Researcher: The nanobody covers a helix and the neighbouring strands and loops of a DUF6894 family protein from Alphaproteobacteria, a surface mixing acidic and hydrophobic side chains.

The target sequence is: MALYFFDTNDGDIFMEDDVGTEYSDLALVKVDAATTLAEIARDAVSKSVRRELSVAVRDELGPVLLTRMMFETIVLRNA

The starting nanobody is: QVQLQESGGGLVQAGGSLRLSCTVSGRISGYSAAGWFRQAAGKGREFVAAMSWSSDSTYHTDSVKGRFTISKDSAKNTMYLQMNSLKPEDTAVYYCAHSRLGLYFLINGRGVNWGQGTQVTVSS

Predicted starting complex, target first:
Amino acid sequence: MALYFFDTNDGDIFMEDDVGTEYSDLALVKVDAATTLAEIARDAVSKSVRRELSVAVRDELGPVLLTRMMFETIVLRNA
Amino acid sequence: QVQLQESGGGLVQAGGSLRLSCTVSGRISGYSAAGWFRQAAGKGREFVAAMSWSSDSTYHTDSVKGRFTISKDSAKNTMYLQMNSLKPEDTAVYYCAHSRLGLYFLINGRGVNWGQGTQVTVSS
């Protein structure tokens, strides 16, 4: 079991994870990071036309993975 | 640093009702979630109900579905658990829970900030 921290950025606010979550398998960390990113996106896309979103995972040794998404709505009729 | 304050526990006869309250303080995002877990004597902590701060989506464990209702008052940053038709097996310490990582983490008890708990006792 290793402790991982999921820091989030919703394009407006960065929030550091000060709790952490224990995992025995890095594949599960990757799934949970992606799932978190999707939840951030669901909240964010109704509020903006362009956002850069990320979940950065770290452990006691440092950065482990980064999952990110860029959302943009471009209005083509009247640009 | 989310801080949680529960209230509303107590002793009630079977078939009765209680309403638990949990006030959440600190920085809260819309994608975060809050909910309730419970722990009966000699048992592990189990999920009861949860909801997102930004949506009307709610989730209840099967054993309380139809009897318990989770709700929120966003102006007061307060979440409620209305418990109706209480049974002796509902006796437990009820913990308010919050996850900055959203409903998925909360429901699975991961990355959760916990309250101190409030005792609910249902007598037959």
């Amino acid at each position: 079991m290793a402790l991982y921290f999921f820091d989030t950025n919703d394009g407006d606010i960065f929030m550091e994870d000060d709790v952490g979550t224990e995992y025995s398998d890095l594949a599960l960390v990757k799934v949970d990071a992606a799932t978190t990113l999707a939840e951030i996106a669901r909240d964010a896309v109704s509020k903006s036309v362009r956002r850069e979103l990320s979940v950065a995972v770290r452990d006691e040794l440092g950065p482990v993975l980064l999952t990110r998404m860029m959302f943009e709505t471009i209005v083509l009729r009247n640009a | 640093q989310v801080q949680l304050q529960e209230s509303g526990g107590g002793l009630v006869q079977a078939g009765g009702s209680l309403r638990l309250s949990c006030t959440v303080s600190g920085r809260i995002s819309g994608y975060s979630a809050a909910g309730w877990f419970r722990q009966a004597a000699g048992k592990g902590r189990e999920f009861v109900a949860a909801m997102s701060w930004s949506s009307d989506s709610t989730y209840h464990t099967d054993s309380v579905k139809g009897r318990f209702t989770i709700s929120k008052d966003s102006a007061k940053n307060t979440m409620y658990l209305q418990m109706n038709s209480l049974k002796p097996e509902d006796t437990a310490v009820y913990y308010c829970a919050h996850s900055r990582l959203g409903l998925y983490f909360l429901i699975n008890g991961r990355g959760v900030n916990w309250g101190q708990g409030t005792q609910v006792t249902v007598s037959s």

How does it sit?

Modeller: Numbering each chain sequentially, CDR3 reaches from the target's Phe6 and Thr21 to its helix at Asp32 and Glu39, while CDR1 and CDR2 meet target Asp43. All structures and outcomes here are computed predictions, not measurements. Each variant is compared with the incumbent, the best design so far.

Researcher: What about Gly30→Pro in CDR1 with Phe105→Tyr in CDR3? The glycine grazes target Asp43, and the phenylalanine rests against target Phe6 and Asp32.

Modeller: The variant ranks worse, with no reliable docked position. Proline may strain the loop, or the added hydroxyl may fit badly; the two cannot be separated.

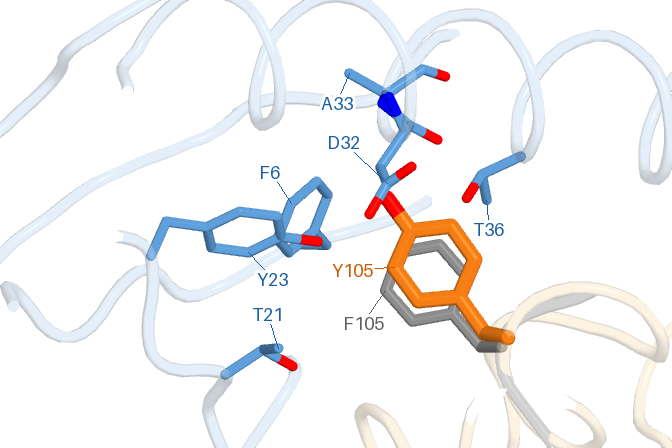
Phe105→Tyr overlaid on the earlier pose near target Phe6 and Asp32, with the old side chain gray, the new one orange and target residues blue. In every panel, a dashed line is a polar contact in that particular model; the text counts only contacts that most of the models share.

Researcher: And Tyr31→Asn, Ser57→Arg and Ile107→Arg, one in each CDR? Tyr31 hydrogen-bonds to target Thr8 and lies against Asp10, Ile40 and Asp43. The others make no lasting contact.

Modeller: Predicted binding is improved, and this becomes the incumbent. Asn31 touches target Ile40. Arg57 forms salt bridges with target Glu39 and Asp43, despite lying against the like-charged Arg42, while Arg107 has no steady partner. Positive charge plausibly suits this acidic helix, but no substitution can be credited alone.

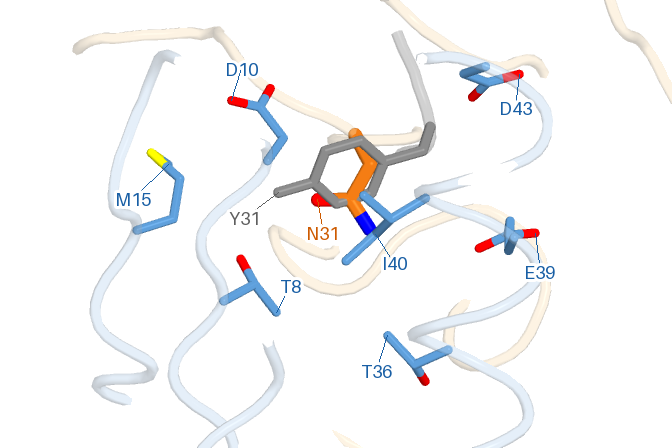
Tyr31→Asn beside target Thr8, Asp10, Ile40 and Asp43.

Researcher: What does Phe105→Ile do to the packing on target Phe6 and Asp32?

Modeller: Predicted binding is essentially unchanged, so the incumbent stays. The pose shifts, and isoleucine meets target Asp32 and Thr35. An aromatic ring seems dispensable here.

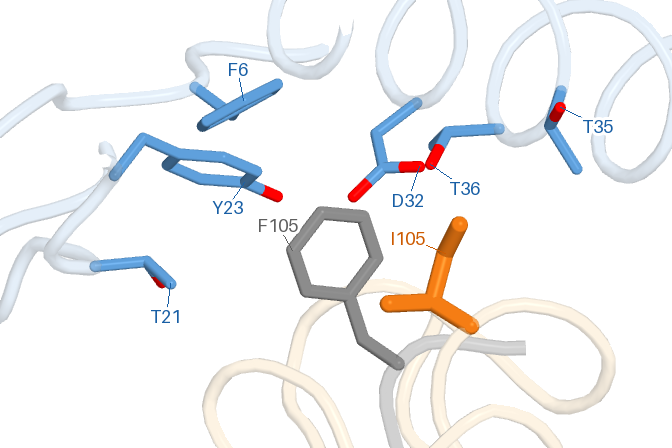
Phe105→Ile among target Phe6, Asp32 and Thr35.

Researcher: Take Ser32→Gly, Leu101→Pro and Gly111→Ala. The binder's Ser32 has no regular partner, Leu101 leans on target Phe6, and Gly111 brushes target Val19, Gly20 and Thr21.

Modeller: That is a far poorer predicted binder, with no dependable pose. All three alter backbone freedom, so any might disturb the loops.

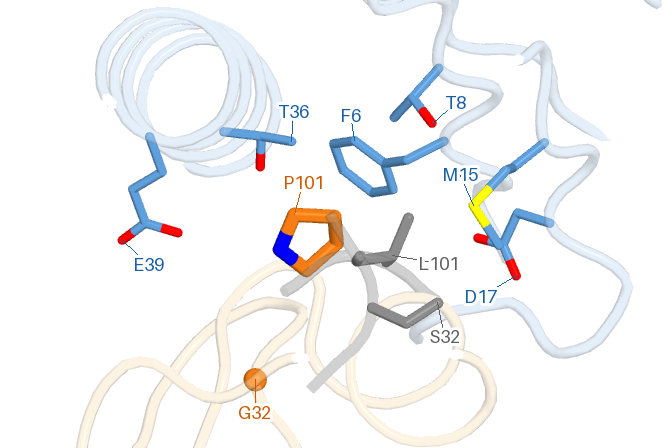
Leu101→Pro and Ser32→Gly with target Phe6, Thr8, Thr36 and Glu39.

Researcher: Leu103 in CDR3 hydrogen-bonds through its backbone to target Glu39. How does Leu103→Pro fare?

Modeller: It ranks far better and takes over as incumbent. Proline, which has no backbone NH to donate, packs against Glu39 instead. Arg107 gains a salt bridge to that glutamate, and Asn31 a hydrogen bond to target Thr8. The ring probably holds CDR3 in a shape that fits the helix.

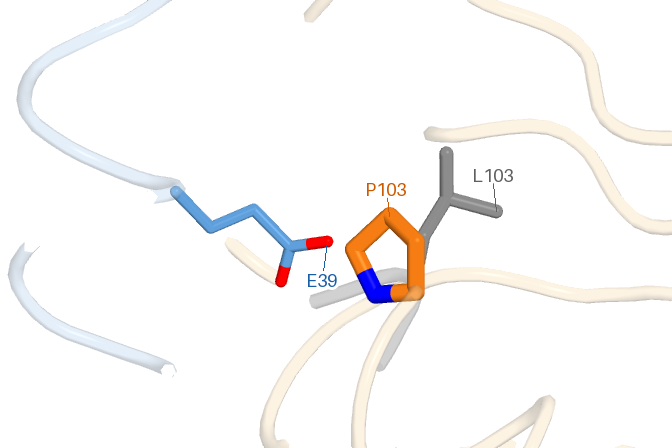
Leu103→Pro against target Glu39.

Researcher: What about Arg100→Pro, where the CDR3 arginine lies on target Val19?

Modeller: Predicted binding is about the same, and the substitution is not kept. Proline still covers Val19. The binder's Gln1 gains hydrogen bonds with target Asp18, while Arg107 loses its salt bridge, so gains and losses may cancel.

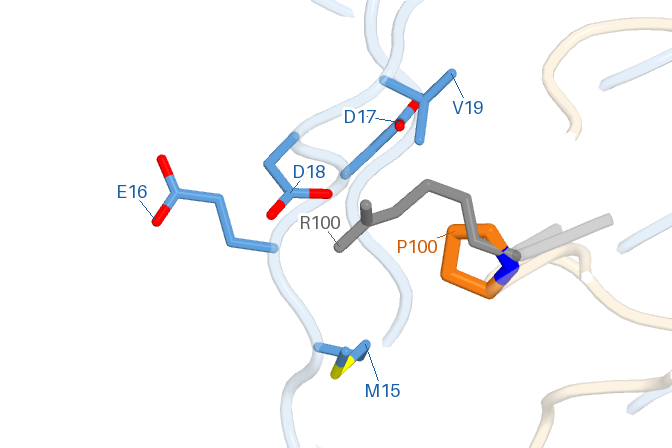
Arg100→Pro beside target Met15, Asp17 and Val19.

Researcher: Consider Pro103→His, Arg110→Lys and Gly111→His, all in CDR3. Pro103 rests on target Glu39, Arg110 pairs with target Asp32 and lies against Tyr23 and Leu28, and Gly111 skims target Thr21.

Modeller: Predicted binding is sharply reduced, and no convincing complex emerges. Lysine keeps the charge, but losing the proline, the arginine's flat guanidinium group or the glycine's compactness could each matter.

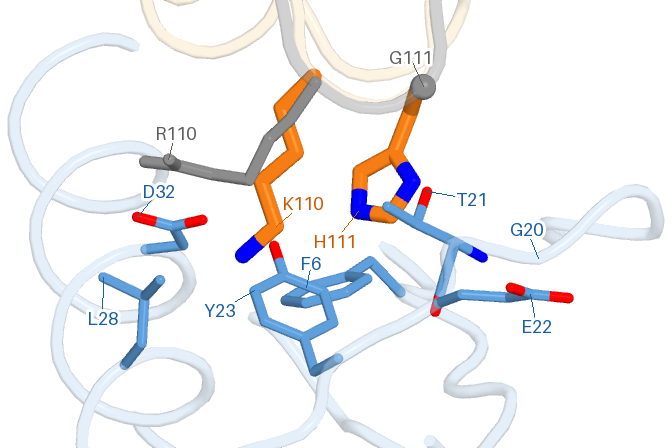
Arg110→Lys and Gly111→His overlaid on the earlier pose near target Thr21, Tyr23, Leu28 and Asp32.

Researcher: And Ser29→Arg, Asn31→Ser and Arg110→Ile? Ser29 touches target Met15, Asn31 bonds to target Thr8, and Arg110 has those same partners.

Modeller: This one ranks worse. Arg29 keeps Met15, adding a salt bridge to target Asp18 and a hydrogen bond to the Glu16 backbone. However, Ser31 loses steady contact, and Ile110 only grazes the target and cannot pair with Asp32. Those losses apparently outweigh the gains.

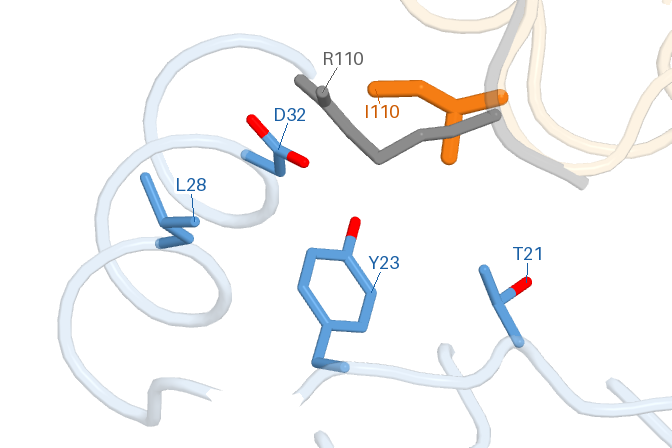
Arg110→Ile near target Thr21, Tyr23, Leu28 and Asp32.

Researcher: Suppose Asn31→Tyr comes with Arg100→Pro, changing the residues that meet target Thr8 and Val19.

Modeller: The pair makes a poorer predicted binder. Tyrosine lies against target Asp10, Ile40 and Asp43 without the Thr8 bond, and proline retains Val19. Since Arg100→Pro alone is neutral, the tyrosine is the likely cause, perhaps through its bulk.

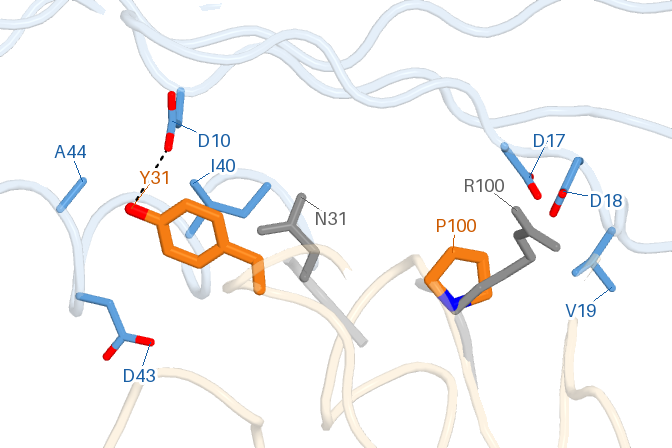
Asn31→Tyr and Arg100→Pro with target Asp10, Val19, Ile40 and Asp43.

Researcher: How about Pro103→Tyr, at the contact with target Glu39?

Modeller: Predicted binding is reduced. The backbone hydrogen bond to Glu39 returns, but Arg107 loses its salt bridge and Asn31 its bond to target Thr8. This suggests loop shape matters more than that backbone bond.

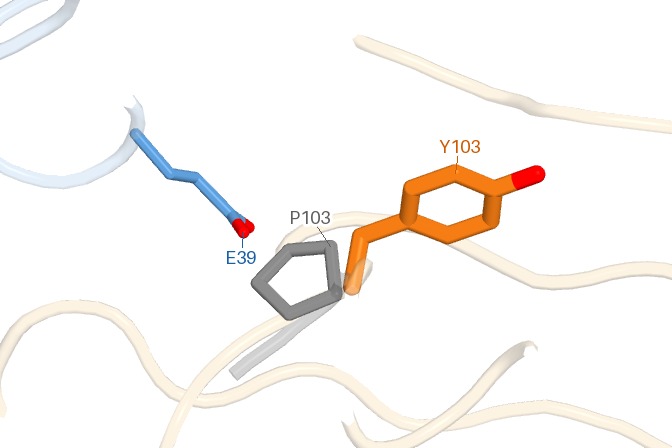
Pro103→Tyr beside target Glu39.

Researcher: Asn31→Asp keeps the size of the side chain that bonds to target Thr8. What happens?

Modeller: It ranks far worse. The Thr8 bond goes, and aspartate sits against target Asp10. Repulsion between the two carboxylates is the likely reason.

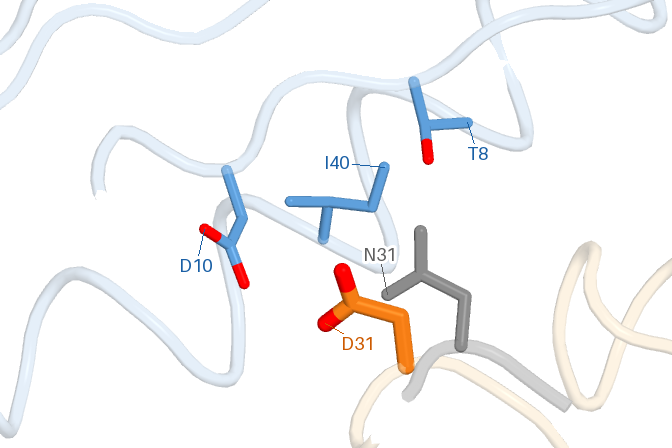
Asn31→Asp among target Thr8, Asp10 and Ile40.

Researcher: What of Arg100→Pro with Leu101→Thr? The old residues rest on target Val19 and Phe6, respectively.

Modeller: This is a better predicted binder and the new incumbent. Pro100 spreads across target Met15, Asp17 and Val19, while Thr101 only lightly touches target Phe6, Thr8, Asp17 and Thr36. Phe105 also gains target Thr21. As proline alone is neutral, threonine seems to make the difference, at least beside it, perhaps by letting the loop settle closer.

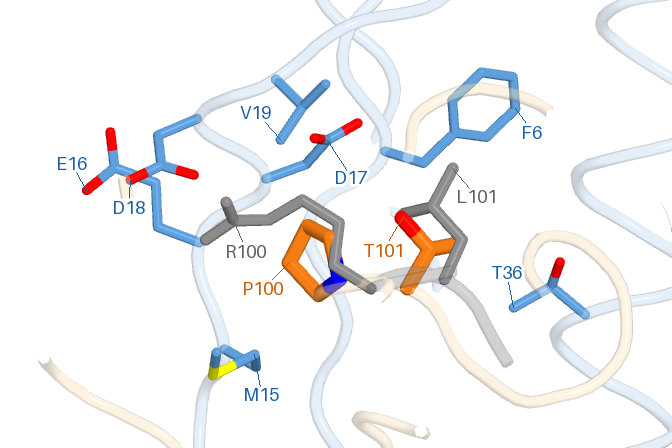
Arg100→Pro and Leu101→Thr with target Phe6, Met15, Asp17, Val19 and Thr36.

Researcher: And Pro103→Ile, again where proline lies on target Glu39?

Modeller: The variant ranks worse. Isoleucine packs on Glu39 too, so the contacts do not explain it. Proline's backbone constraint remains a reasonable guess.

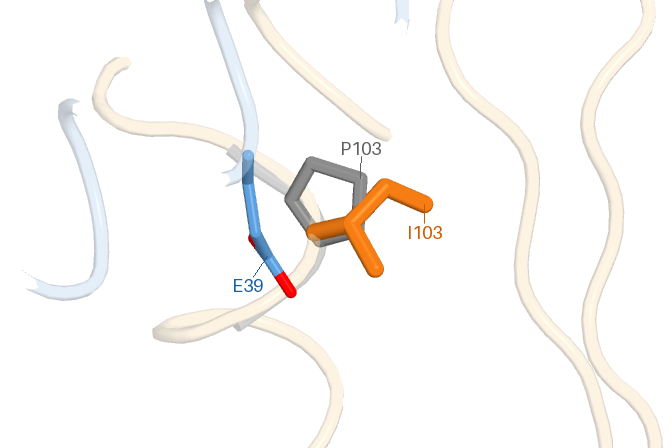
Pro103→Ile against target Glu39.

Researcher: Take Arg27→Ser, Tyr59→Leu and Tyr104→Trp. Arg27 in CDR1 bonds to the backbone of target Phe14, and Tyr59 in CDR2 grazes target Glu39 and Arg42. Tyr104 in CDR3 lies along target Asp32 and Thr35, hydrogen-bonding to Asp32 and, through its backbone, to Glu39.

Modeller: Predicted binding is greatly reduced, with no trustworthy placement. Tryptophan may crowd the helix and serine may be too short to reach Phe14, but the blame cannot be assigned.

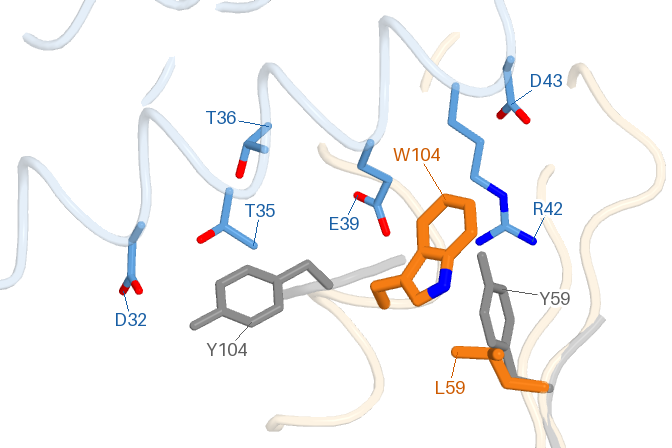
Tyr104→Trp and Tyr59→Leu overlaid on the earlier pose near target Asp32, Thr35, Glu39 and Arg42.

Researcher: What does Tyr104→Asn alone do at target Asp32, Thr35 and Glu39?

Modeller: It gives a poorer predicted binder. Asparagine keeps both hydrogen bonds and the Thr35 contact but no longer packs on Asp32. The ring's broad surface therefore seems to count.

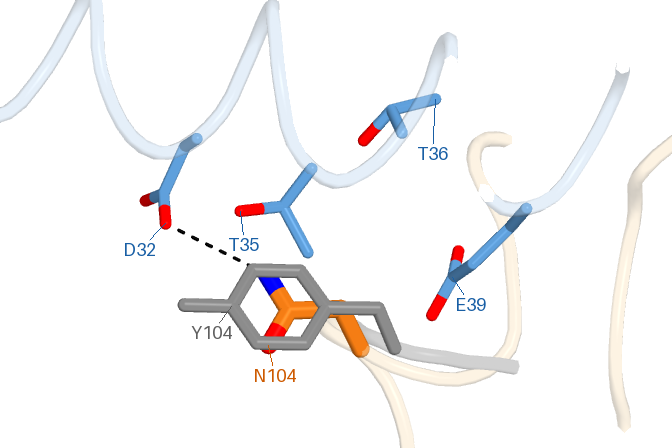
Tyr104→Asn beside target Asp32, Thr35 and Glu39.

Researcher: How about Arg27→Thr, Gly30→Leu and Asn113→Ser? Arg27 bonds to the target's Phe14 backbone, Gly30 skims target Ile13, and Asn113 in CDR3 skims target Val19.

Modeller: Together they rank worse. Leu30 packs against Ile13 and Ser113 still brushes Val19, but Thr27 has no lasting contact. The lost hydrogen bond may be responsible, though replacing the glycine could also cost something.

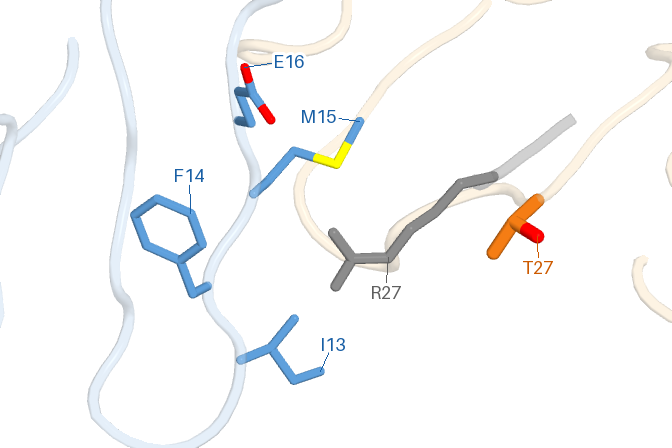
Arg27→Thr near target Ile13, Phe14 and Met15.

Researcher: Ser29 in CDR1 now only brushes target Ile13 and Met15. What about Ser29→Asn?

Modeller: Predicted binding is effectively unchanged, and the incumbent stands. Asparagine settles against Ile13, a peripheral contact that appears to add little.

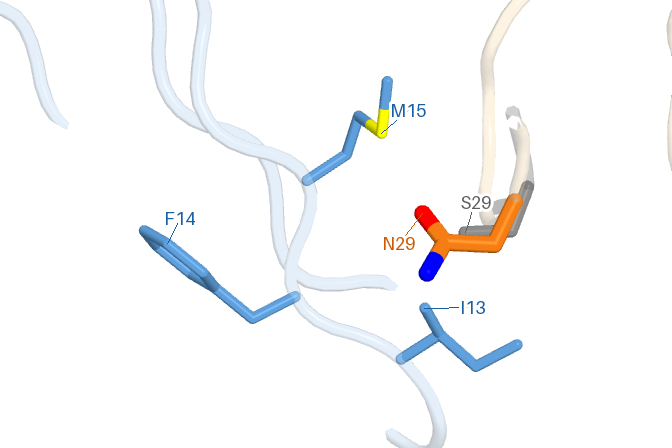
Ser29→Asn beside target Ile13 and Met15.

Researcher: And Gly111→Arg, where the glycine lightly touches target Val19, Gly20 and Thr21?

Modeller: It ranks far worse, and no credible pose forms. Probably there is no room for a side chain against the strand, or the loop needs glycine's flexibility. Either fits the results with alanine and histidine here, though those come with other substitutions.

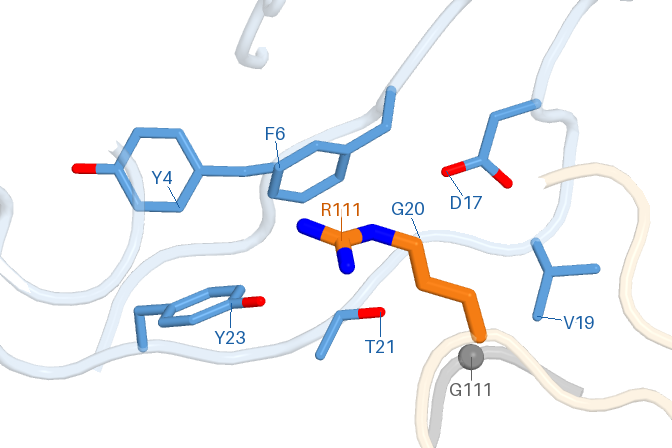
Gly111→Arg overlaid on the earlier pose near target Val19, Gly20 and Thr21.

Researcher: Which design is best overall?

Modeller: The one carrying Tyr31→Asn, Ser57→Arg, Arg100→Pro, Leu101→Thr, Leu103→Pro and Ile107→Arg. It ranks far better than the start, and its interface is predicted with confidence.

Its sequence is: QVQLQESGGGLVQAGGSLRLSCTVSGRISGNSAAGWFRQAAGKGREFVAAMSWSSDRTYHTDSVKGRFTISKDSAKNTMYLQMNSLKPEDTAVYYCAHSPTGPYFLRNGRGVNWGQGTQVTVSS

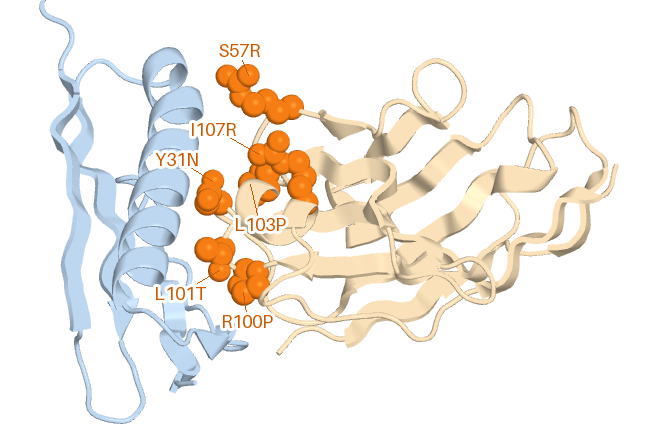
The final complex, with the target pale blue, the binder pale orange and side chains that differ from the start as orange spheres.

Researcher: So what does this target want from a binder?

Modeller: The predictions favor a shaped CDR3, with Pro103 against target Glu39, Pro100 over target Met15, Asp17 and Val19, and a small threonine at binder position 101. Tyr104 supplies both packing and hydrogen bonds along the helix, and binder position 105 accepts phenylalanine or isoleucine.

The binder's Arg57, Arg107 and Arg110 pair with target Asp43, Glu39 and Asp32, respectively, and Arg27 reaches the target's Phe14 backbone, though none of these arginines is varied alone. At binder position 31, near target Thr8 and Ile40, the predictions favor a compact, neutral asparagine. They disfavor negative charge or bulk there, a smaller side chain in place of Tyr104, and replacing Pro103 or Gly111.